Side-chain swaps in a minibinder for an Imm33 protein

The target, an Imm33 domain-containing immunity protein from Ornithinimicrobium (possibly just one domain of it): MELDAARVARIYGSPLHLPDPSEMLGLAQDAREEAWPLNGLRHRPEGGACGWFVWAGEELSADPDFFRPVHVGHLATRCPSVLPYLGLAPGWRFLIAPGYEDVWCDPSLLSPVVRRW

The starting 94-residue minibinder: MSSSSSGFRGFYGSETQFNIVLSEARYLQRLLERAEDSGKFREALEELKELFEQYDFLKEEFLRSDDEEEVAEILKEMIDVVNEISRILFSILR

In silico complex, binder last:
């Protein structure tokens, strides 16, 4: 797993930022290994969260409970295919399916929202 | 020690959800540019451009609102628009 994450980070030019297995991430309720595509994006780690949000399919949901906390170490049984991408640094995203891989950086994920009121 | 700083649930608020939606919209904008470059689906491109205009209006409404109920409704509308853009683009690119 660590070797696969190091390889993915190197291929795409990301610093390697392996999350600790005890850290939390947001996992969508329907996200599981065969619920393609599997999407992920990484905010800045904070407060025991590694910053990852992972969801399945082509749609987001407005449900405030759409993402639920899951320990990184437990993801191996739920969505093992995403594990090689979890070492991508904050600001990085992936979208994966059988025969398809897209990995890119969105640095604006690291920027706070500035409200205007 | 705040409970929100020690747990994930305090971490996923309207601003985090907004940032996720913005990142998805940026990704879909890049897919639109690829579809334009390929010359595919002129008619769908008009609809997609109108949807992105609606998205941009909602984004500005979110940034100007100080009402939690209002921002929750705006986010729901933004997600609906982003999902519609996604459905159209993936139907083109498959």
């Amino acid at each position: 797993m660590e070797l696969d994450a190091a390889r993915v980070a190197r291929i795409y030019g990301s610093p390697l930022h392996l999350p600790d297995p005890s850290e939390m991430l947001g996992l969508a309720q329907d996200a599981r290994e065969e619920a393609w595509p599997l999407n992920g994006l990484r905010h800045r780690p904070e407060g025991g969260a590694c910053g990852w949000f992972v969801w399945a399919g082509e749609e987001l949901s407005a449900d405030p409970d759409f993402f639920r906390p899951v320990h990184v170490g437990h993801l191996a049984t739920r969505c093992p295919s995403v594990l090689p991408y979890l070492g991508l640094a904050p600001g990085w995203r992936f979208l994966i399916a059988p025969g398809y891989e897209d990995v890119w950086c969105d640095p604006s994920l690291l920027s706070p929202v500035v409200r205007r009121w | 020690m705040s409970s929100s700083s020690s747990g994930f649930r305090g971490f996923y608020g309207s601003e985090t959800q907004f940032n996720i939606v913005l990142s998805e919209a940026r990704y879909l904008q890049r897919l639109l540019e690829r579809a334009e470059d390929s010359g595919k689906f002129r008619e769908a491109l008009e609809e997609l451009k109108e949807l992105f205009e609606q998205y941009d209006f909602l984004k500005e409404e979110f940034l100007r609102s100080d009402d939690e109920e209002e921002v929750a409704e705006i986010l729901k509308e933004m997600i609906d628009v982003v999902n519609e853009i996604s459905r159209i683009l993936f139907s083109i690119l498959r």

The binder's opening loop and first helix lay across a largely hydrophobic target surface that included Leu41, Phe53, Phe67 and Trp104. Its second helix met the target's C-terminal tail, and its third ran along the target's loop from Glu58 to Ala62. All structures, and all verdicts on whether binding rose, fell or held, came from computation rather than measurement. Each variant was built on the best design so far, the incumbent, and compared with it.

With Asn19→Trp and Asp66→Val, the binder was predicted to bind much as before. In the first helix, Asn19 had only grazed the target, whereas tryptophan lay against target His43, Ser108 and Ser111 through Val113. Loop residue 66 kept touching target Trp117. The extra contact brought no evident benefit, and the starting design stayed.

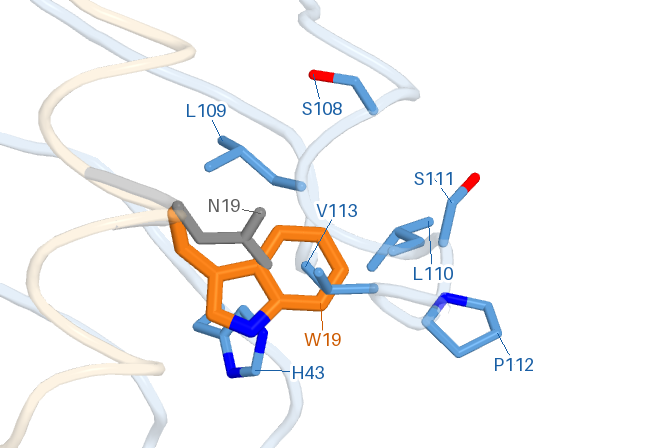
Asn19→Trp near target His43, Ser108 and Val113, with the old side chain gray, the new one orange and target residues blue. These views use one predicted model apiece and draw its polar contacts as dashes; only those that persist from model to model count as bonds in the text.

Taken together, Arg9→Phe and Glu15→Asp appeared to favor binding in the model. Arg9, in the opening loop, had lacked a stable partner, but phenylalanine rested on target Arg68 and Pro69, both of which offer nonpolar carbon to a ring. The shorter acid at position 15 retained its contact with target Val113 and its salt bridge to Arg115. The new ring seemed the likelier contributor, though it was not tested alone. Both swaps were carried forward.

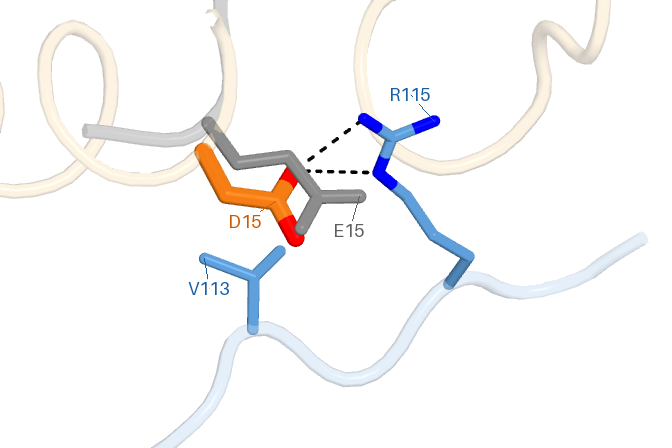
Glu15→Asp beside target Val113 and Arg115.

In predicted binding, Ser23→Tyr, Arg87→Tyr and Arg94→His were a step backward. Ser23, in the first helix, had hydrogen-bonded through its side chain to target Arg93 and Asp106. Tyrosine gave up those bonds, reached toward target Leu41 and His43, and the binder shifted. At the other end of the chain, the two arginines' salt bridges to target Glu59 and Glu58 disappeared. Either crowding or lost charge pairing could have been responsible, and the variant was dropped.

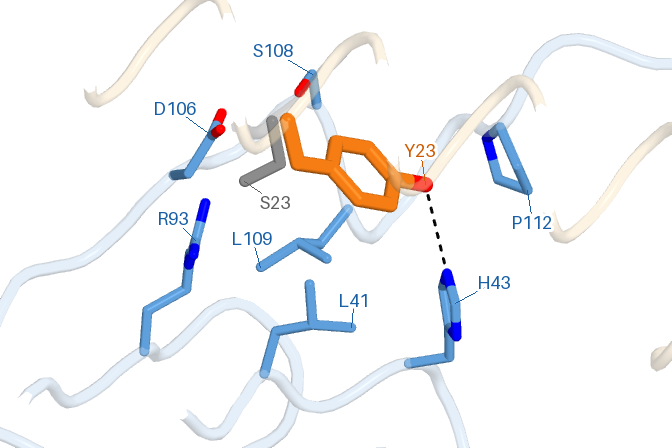
Ser23→Tyr among target Leu41, His43, Arg93 and Asp106.

What Ser6→His and Asp66→Ala produced was essentially unaltered computed binding. Position 6 went from brushing target Asp65 to having no regular partner. Alanine touched target Trp117 as aspartate and valine had, suggesting that this contact did not need a charge. Neither swap was kept.

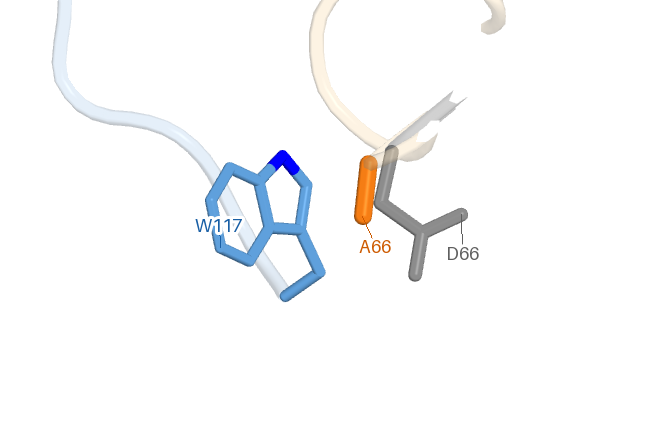
Asp66→Ala beside target Trp117.

With Arg26→Met, Arg64→Tyr and Phe90→Glu, the binder was expected to hold the target about as well as the incumbent did. Methionine, in the first helix, leaned on target Asp106 but lost arginine's salt bridge to it and the hydrogen bond to Ser108. Position 64 remained marginal, while Glu90 put a negative charge beside target Glu58. Those contacts did not explain the lack of a penalty. The incumbent stayed.

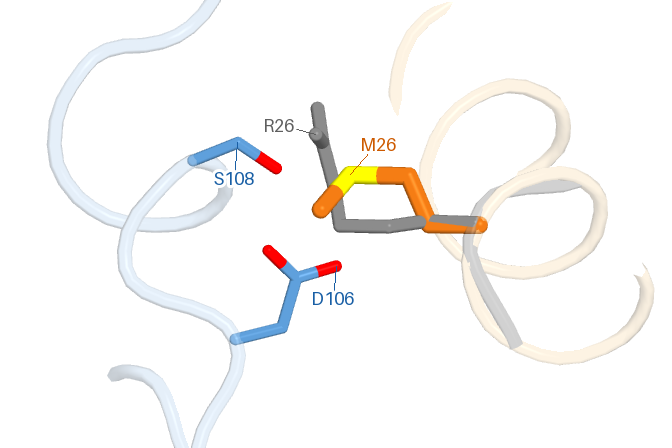
Arg26→Met near target Asp106 and Ser108.

As a pair, Phe11→Trp and Arg26→Asn improved predicted binding. In the opening loop, Phe11 had sat against target Met24, Leu25, Ala49 and Phe53, and the larger indole extended this coverage to Gly26 and Pro69. Asn26 replaced the salt bridge with a hydrogen bond to target Asp106 and kept the bond to Ser108. Fuller coverage of a nonpolar patch and a compact polar partner were both plausible gains. This became the incumbent.

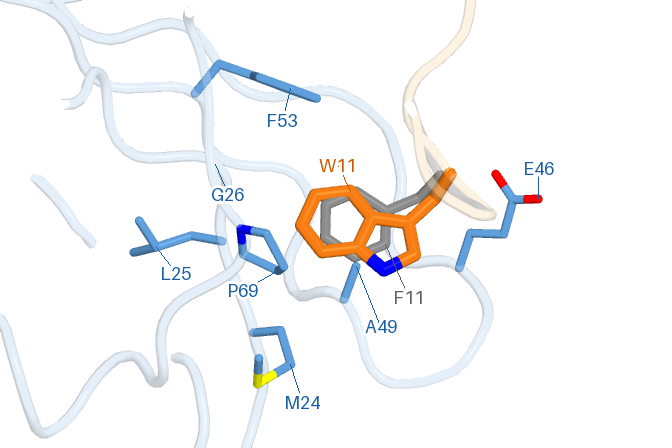
Phe11→Trp against target Met24, Leu25, Gly26, Ala49, Phe53 and Pro69.

In modelled binding, Tyr27→Lys and Phe90→Asn fell behind the incumbent. Tyr27, in the first helix, had rested on target Leu95 and Trp104. Lysine still touched Trp104, but left Leu95 and brought a positive charge close to target Arg93. Asn90, in the third helix, added a hydrogen bond to target Glu58. Lost packing and repulsion made lysine the more likely culprit, and the pair was set aside.

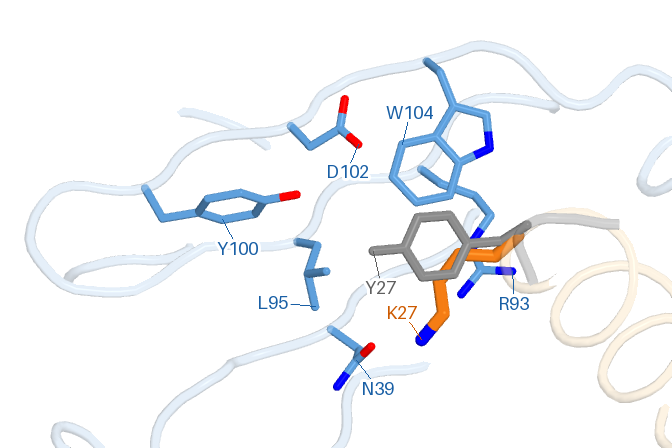
Tyr27→Lys near target Arg93, Leu95 and Trp104.

What Tyr12→Thr, Tyr27→Lys and Arg64→Ala produced was weaker predicted binding. Tyr12, in the opening loop, had met the rings of target Phe53 and Phe67, whereas threonine touched only Pro64. Lys27 found a hydrogen bond to target Asn39 but again sat near Arg93. Position 64 had no lasting contact either way. The missing aromatic rings probably accounted for the decline, and nothing was retained.

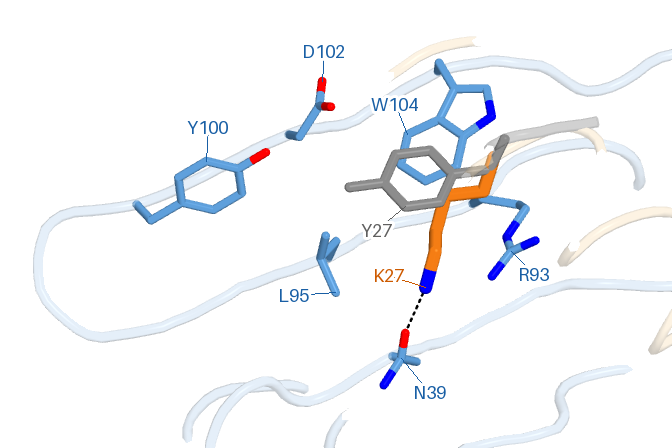
Tyr27→Lys with target Asn39, Arg93, Leu95 and Trp104.

With Ser4→Arg and Arg64→Ala, the binder was predicted to bind just about as before. Neither position, one near the N-terminus and the other ending the second helix, engaged the target consistently before or after. The incumbent was unchanged.

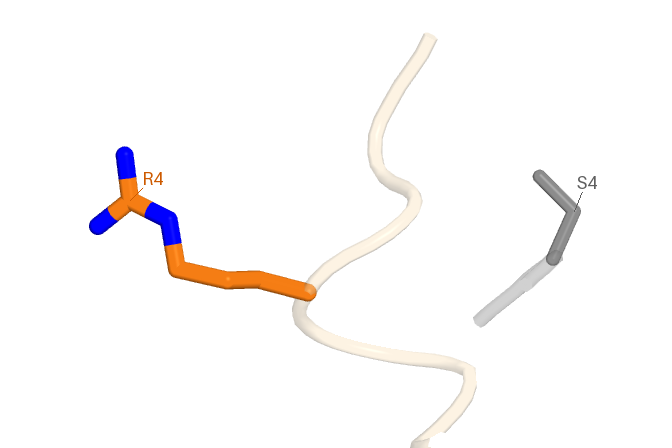
Ser4→Arg, with the old binder laid onto the new pose and no target residue close enough to draw.

Taken together, Phe8→Gly and Asn19→Leu appeared neutral for computed binding. Glycine gave up the loop's contact with target Pro64. Leucine stayed against target Val113 but could not reproduce asparagine's hydrogen bond to its backbone. Meanwhile, the binder's Trp11 gained a hydrogen bond to the backbone of target Phe67, which may have compensated. The swaps were not kept.

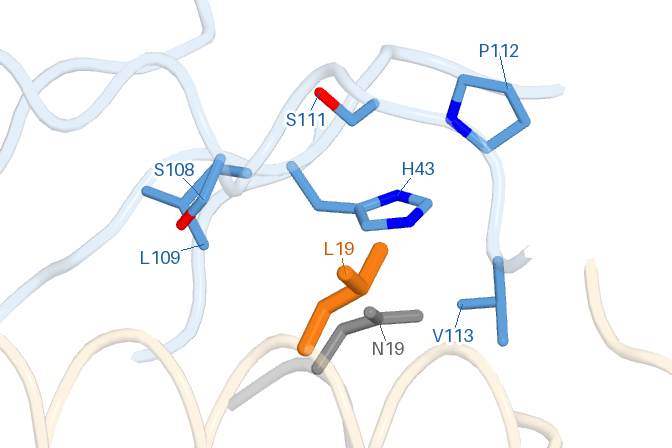
Asn19→Leu near target His43, Pro112 and Val113.

In predicted binding, Gly7→Ala and Asp15→Glu were neither a gain nor a loss. Loop residue 7 lost only glancing contacts. Glu15 touched target Val113 but lacked aspartate's salt bridge and hydrogen bond to Arg115. The binder's Glu60 and Leu63 engaged target Arg116, so the hold on the tail seemed to have been redistributed. The incumbent stood.

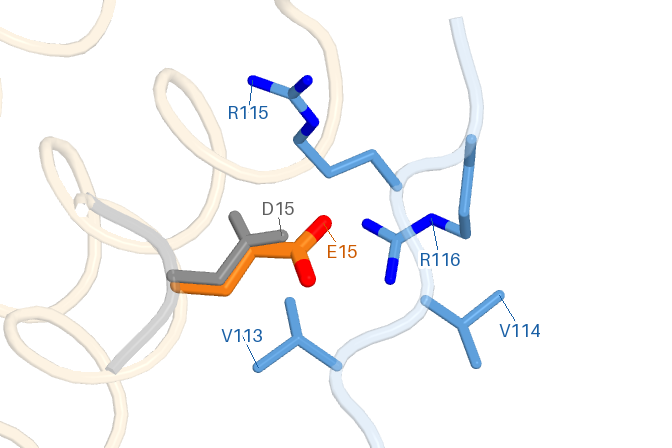
Asp15→Glu beside target Val113 through Arg116.

What Ser4→Arg, Ser86→Ala and Phe90→Asn produced was tighter modelled binding. Arg4 again had no partner. In the third helix, Ala86 surrendered serine's hydrogen bond to the backbone of target Glu58, while Asn90 hydrogen-bonded to that glutamate, where phenylalanine had merely leaned. An amide suits an acidic neighbor, though Asn90 had also appeared in a weaker variant alongside Lys27 and could not be credited alone. The binder's Trp11 also bonded to the backbone of target Phe67, and its Phe9 left target Arg68 and Pro69. All three swaps went forward.

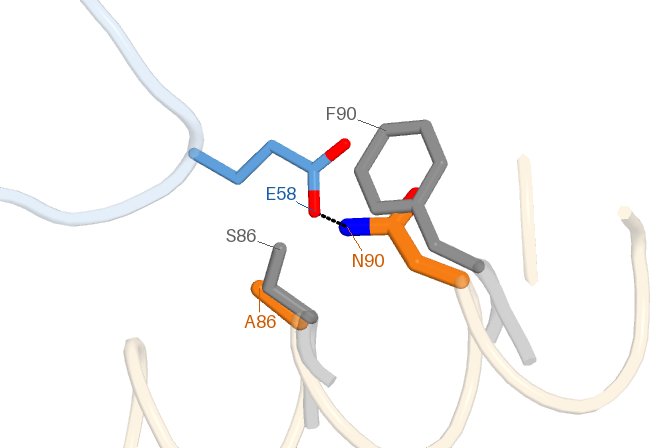
Phe90→Asn and Ser86→Ala beside target Glu58.

With Trp11→Phe and Asn90→Lys, the binder was expected to bind less avidly. Phenylalanine covered much of the same patch but, lacking the indole NH, lost the hydrogen bond to the backbone of target Phe67. It also left target Gly26 and picked up Met24. Lys90 formed a salt bridge with target Glu58 in place of the hydrogen bond. That pairing looked reasonable, so suspicion fell mainly on position 11. The variant was discarded.

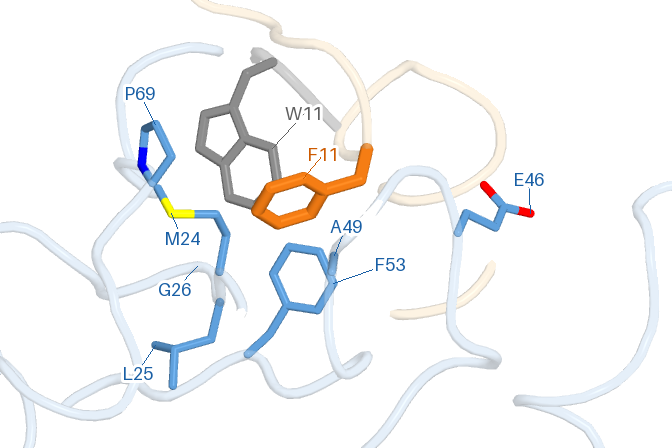
Trp11→Phe near target Leu25, Gly26, Phe53 and Pro69, with the old binder laid onto the new pose.

In combination, Phe9→Gly, Trp11→Phe and Tyr27→Lys strongly disfavored predicted binding. Phe9 had by then only skimmed target Pro64, but glycine may have loosened the loop. Phe11 preserved the packing while again losing the backbone hydrogen bond, and Lys27 again left target Leu95 and approached Arg93. Several penalties probably added up, and the incumbent remained.

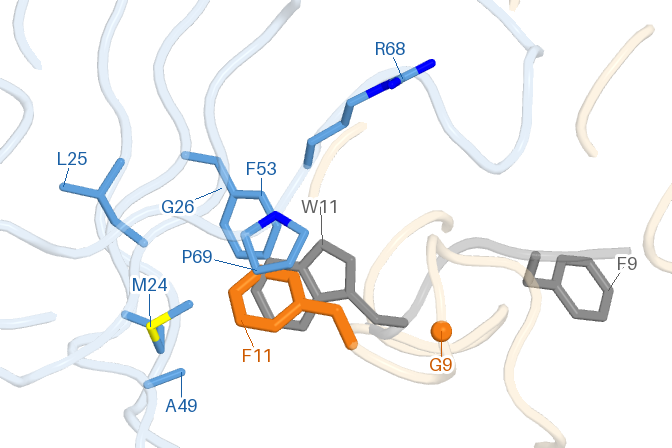
Trp11→Phe and Phe9→Gly near target Leu25, Phe53, Arg68 and Pro69.

In computed binding, Ser6→Trp and Trp11→Tyr were level with the incumbent. Position 6 stayed clear of the target. Tyr11 kept target Ala49 and Phe53 but turned toward Glu46, hydrogen-bonding to His43 and the backbone of Arg44. The binder's Phe8 took over the vacated target Gly26 and Pro69. New polar bonds and a neighboring ring may thus have made up for the indole. Neither swap was adopted.

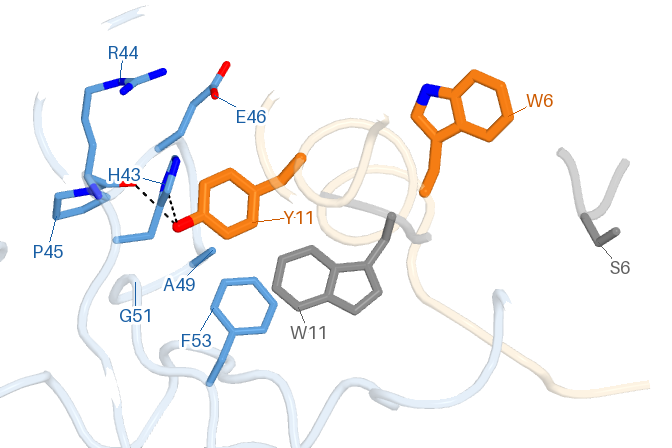
Trp11→Tyr and Ser6→Trp with target His43, Arg44, Glu46 and Phe53, the old binder laid onto the new pose.

What Tyr12→Thr and Phe18→Leu produced was far weaker predicted binding. Leu18, in the first helix, still touched target Val113, but Thr12 lost target Phe53 and Phe67 and found no replacement. The binder shifted, and its Trp11 came away from target Leu25, Gly26 and Ala49. Tyr12 may therefore have helped seat the whole loop, although leucine's share was unresolved. The pair was rejected.

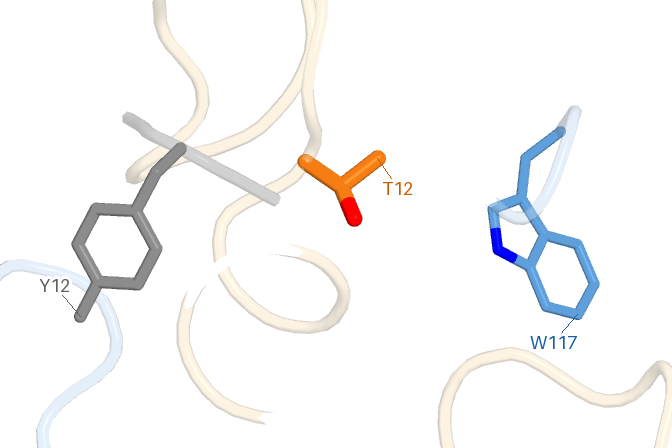
Tyr12→Thr with target Trp117, the old binder laid onto the new pose.

The best design overall carried Ser4→Arg, Arg9→Phe, Phe11→Trp, Glu15→Asp, Arg26→Asn, Ser86→Ala and Phe90→Asn. It was predicted to bind far better than the start, with a confidently modelled interface.

Its sequence: MSSRSSGFFGWYGSDTQFNIVLSEANYLQRLLERAEDSGKFREALEELKELFEQYDFLKEEFLRSDDEEEVAEILKEMIDVVNEIARILNSILR

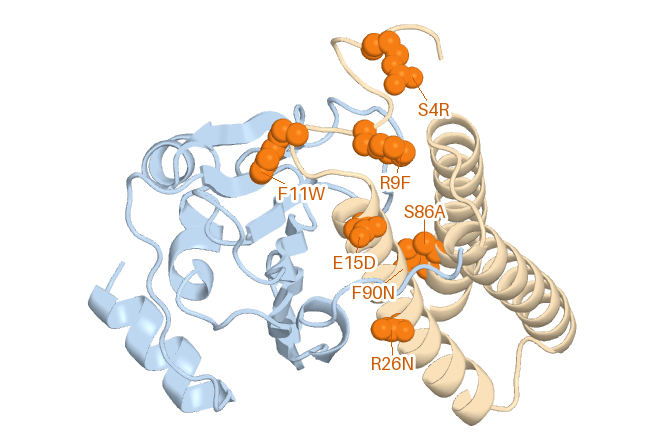
The whole final complex, with the target pale blue, the binder pale orange and side chains that differ from the start as orange spheres.

For this target, the predictions favored aromatic side chains at binder positions 11, 12 and 27. Position 11 did best with a ring that could also hydrogen-bond, tryptophan or, with help from Phe8, tyrosine. Tyr12 covered target Phe53 and Phe67, and Tyr27 covered target Leu95 and Trp104. Around this core, the favored design placed small polar residues, Ser23 and Asn26, at target Asp106 and an acid at position 15 near target Arg115. It met target Glu58 and Glu59 with Asn90, Arg87 and Arg94. Binder positions 4, 6, 19, 64 and 66 seemed tolerant. Although the swaps were never tested singly, the predictions argued against threonine at 12, a return to phenylalanine at 11, lysine at 27 beside target Arg93, and bulk at 23 combined with loss of the arginines facing the acidic loop.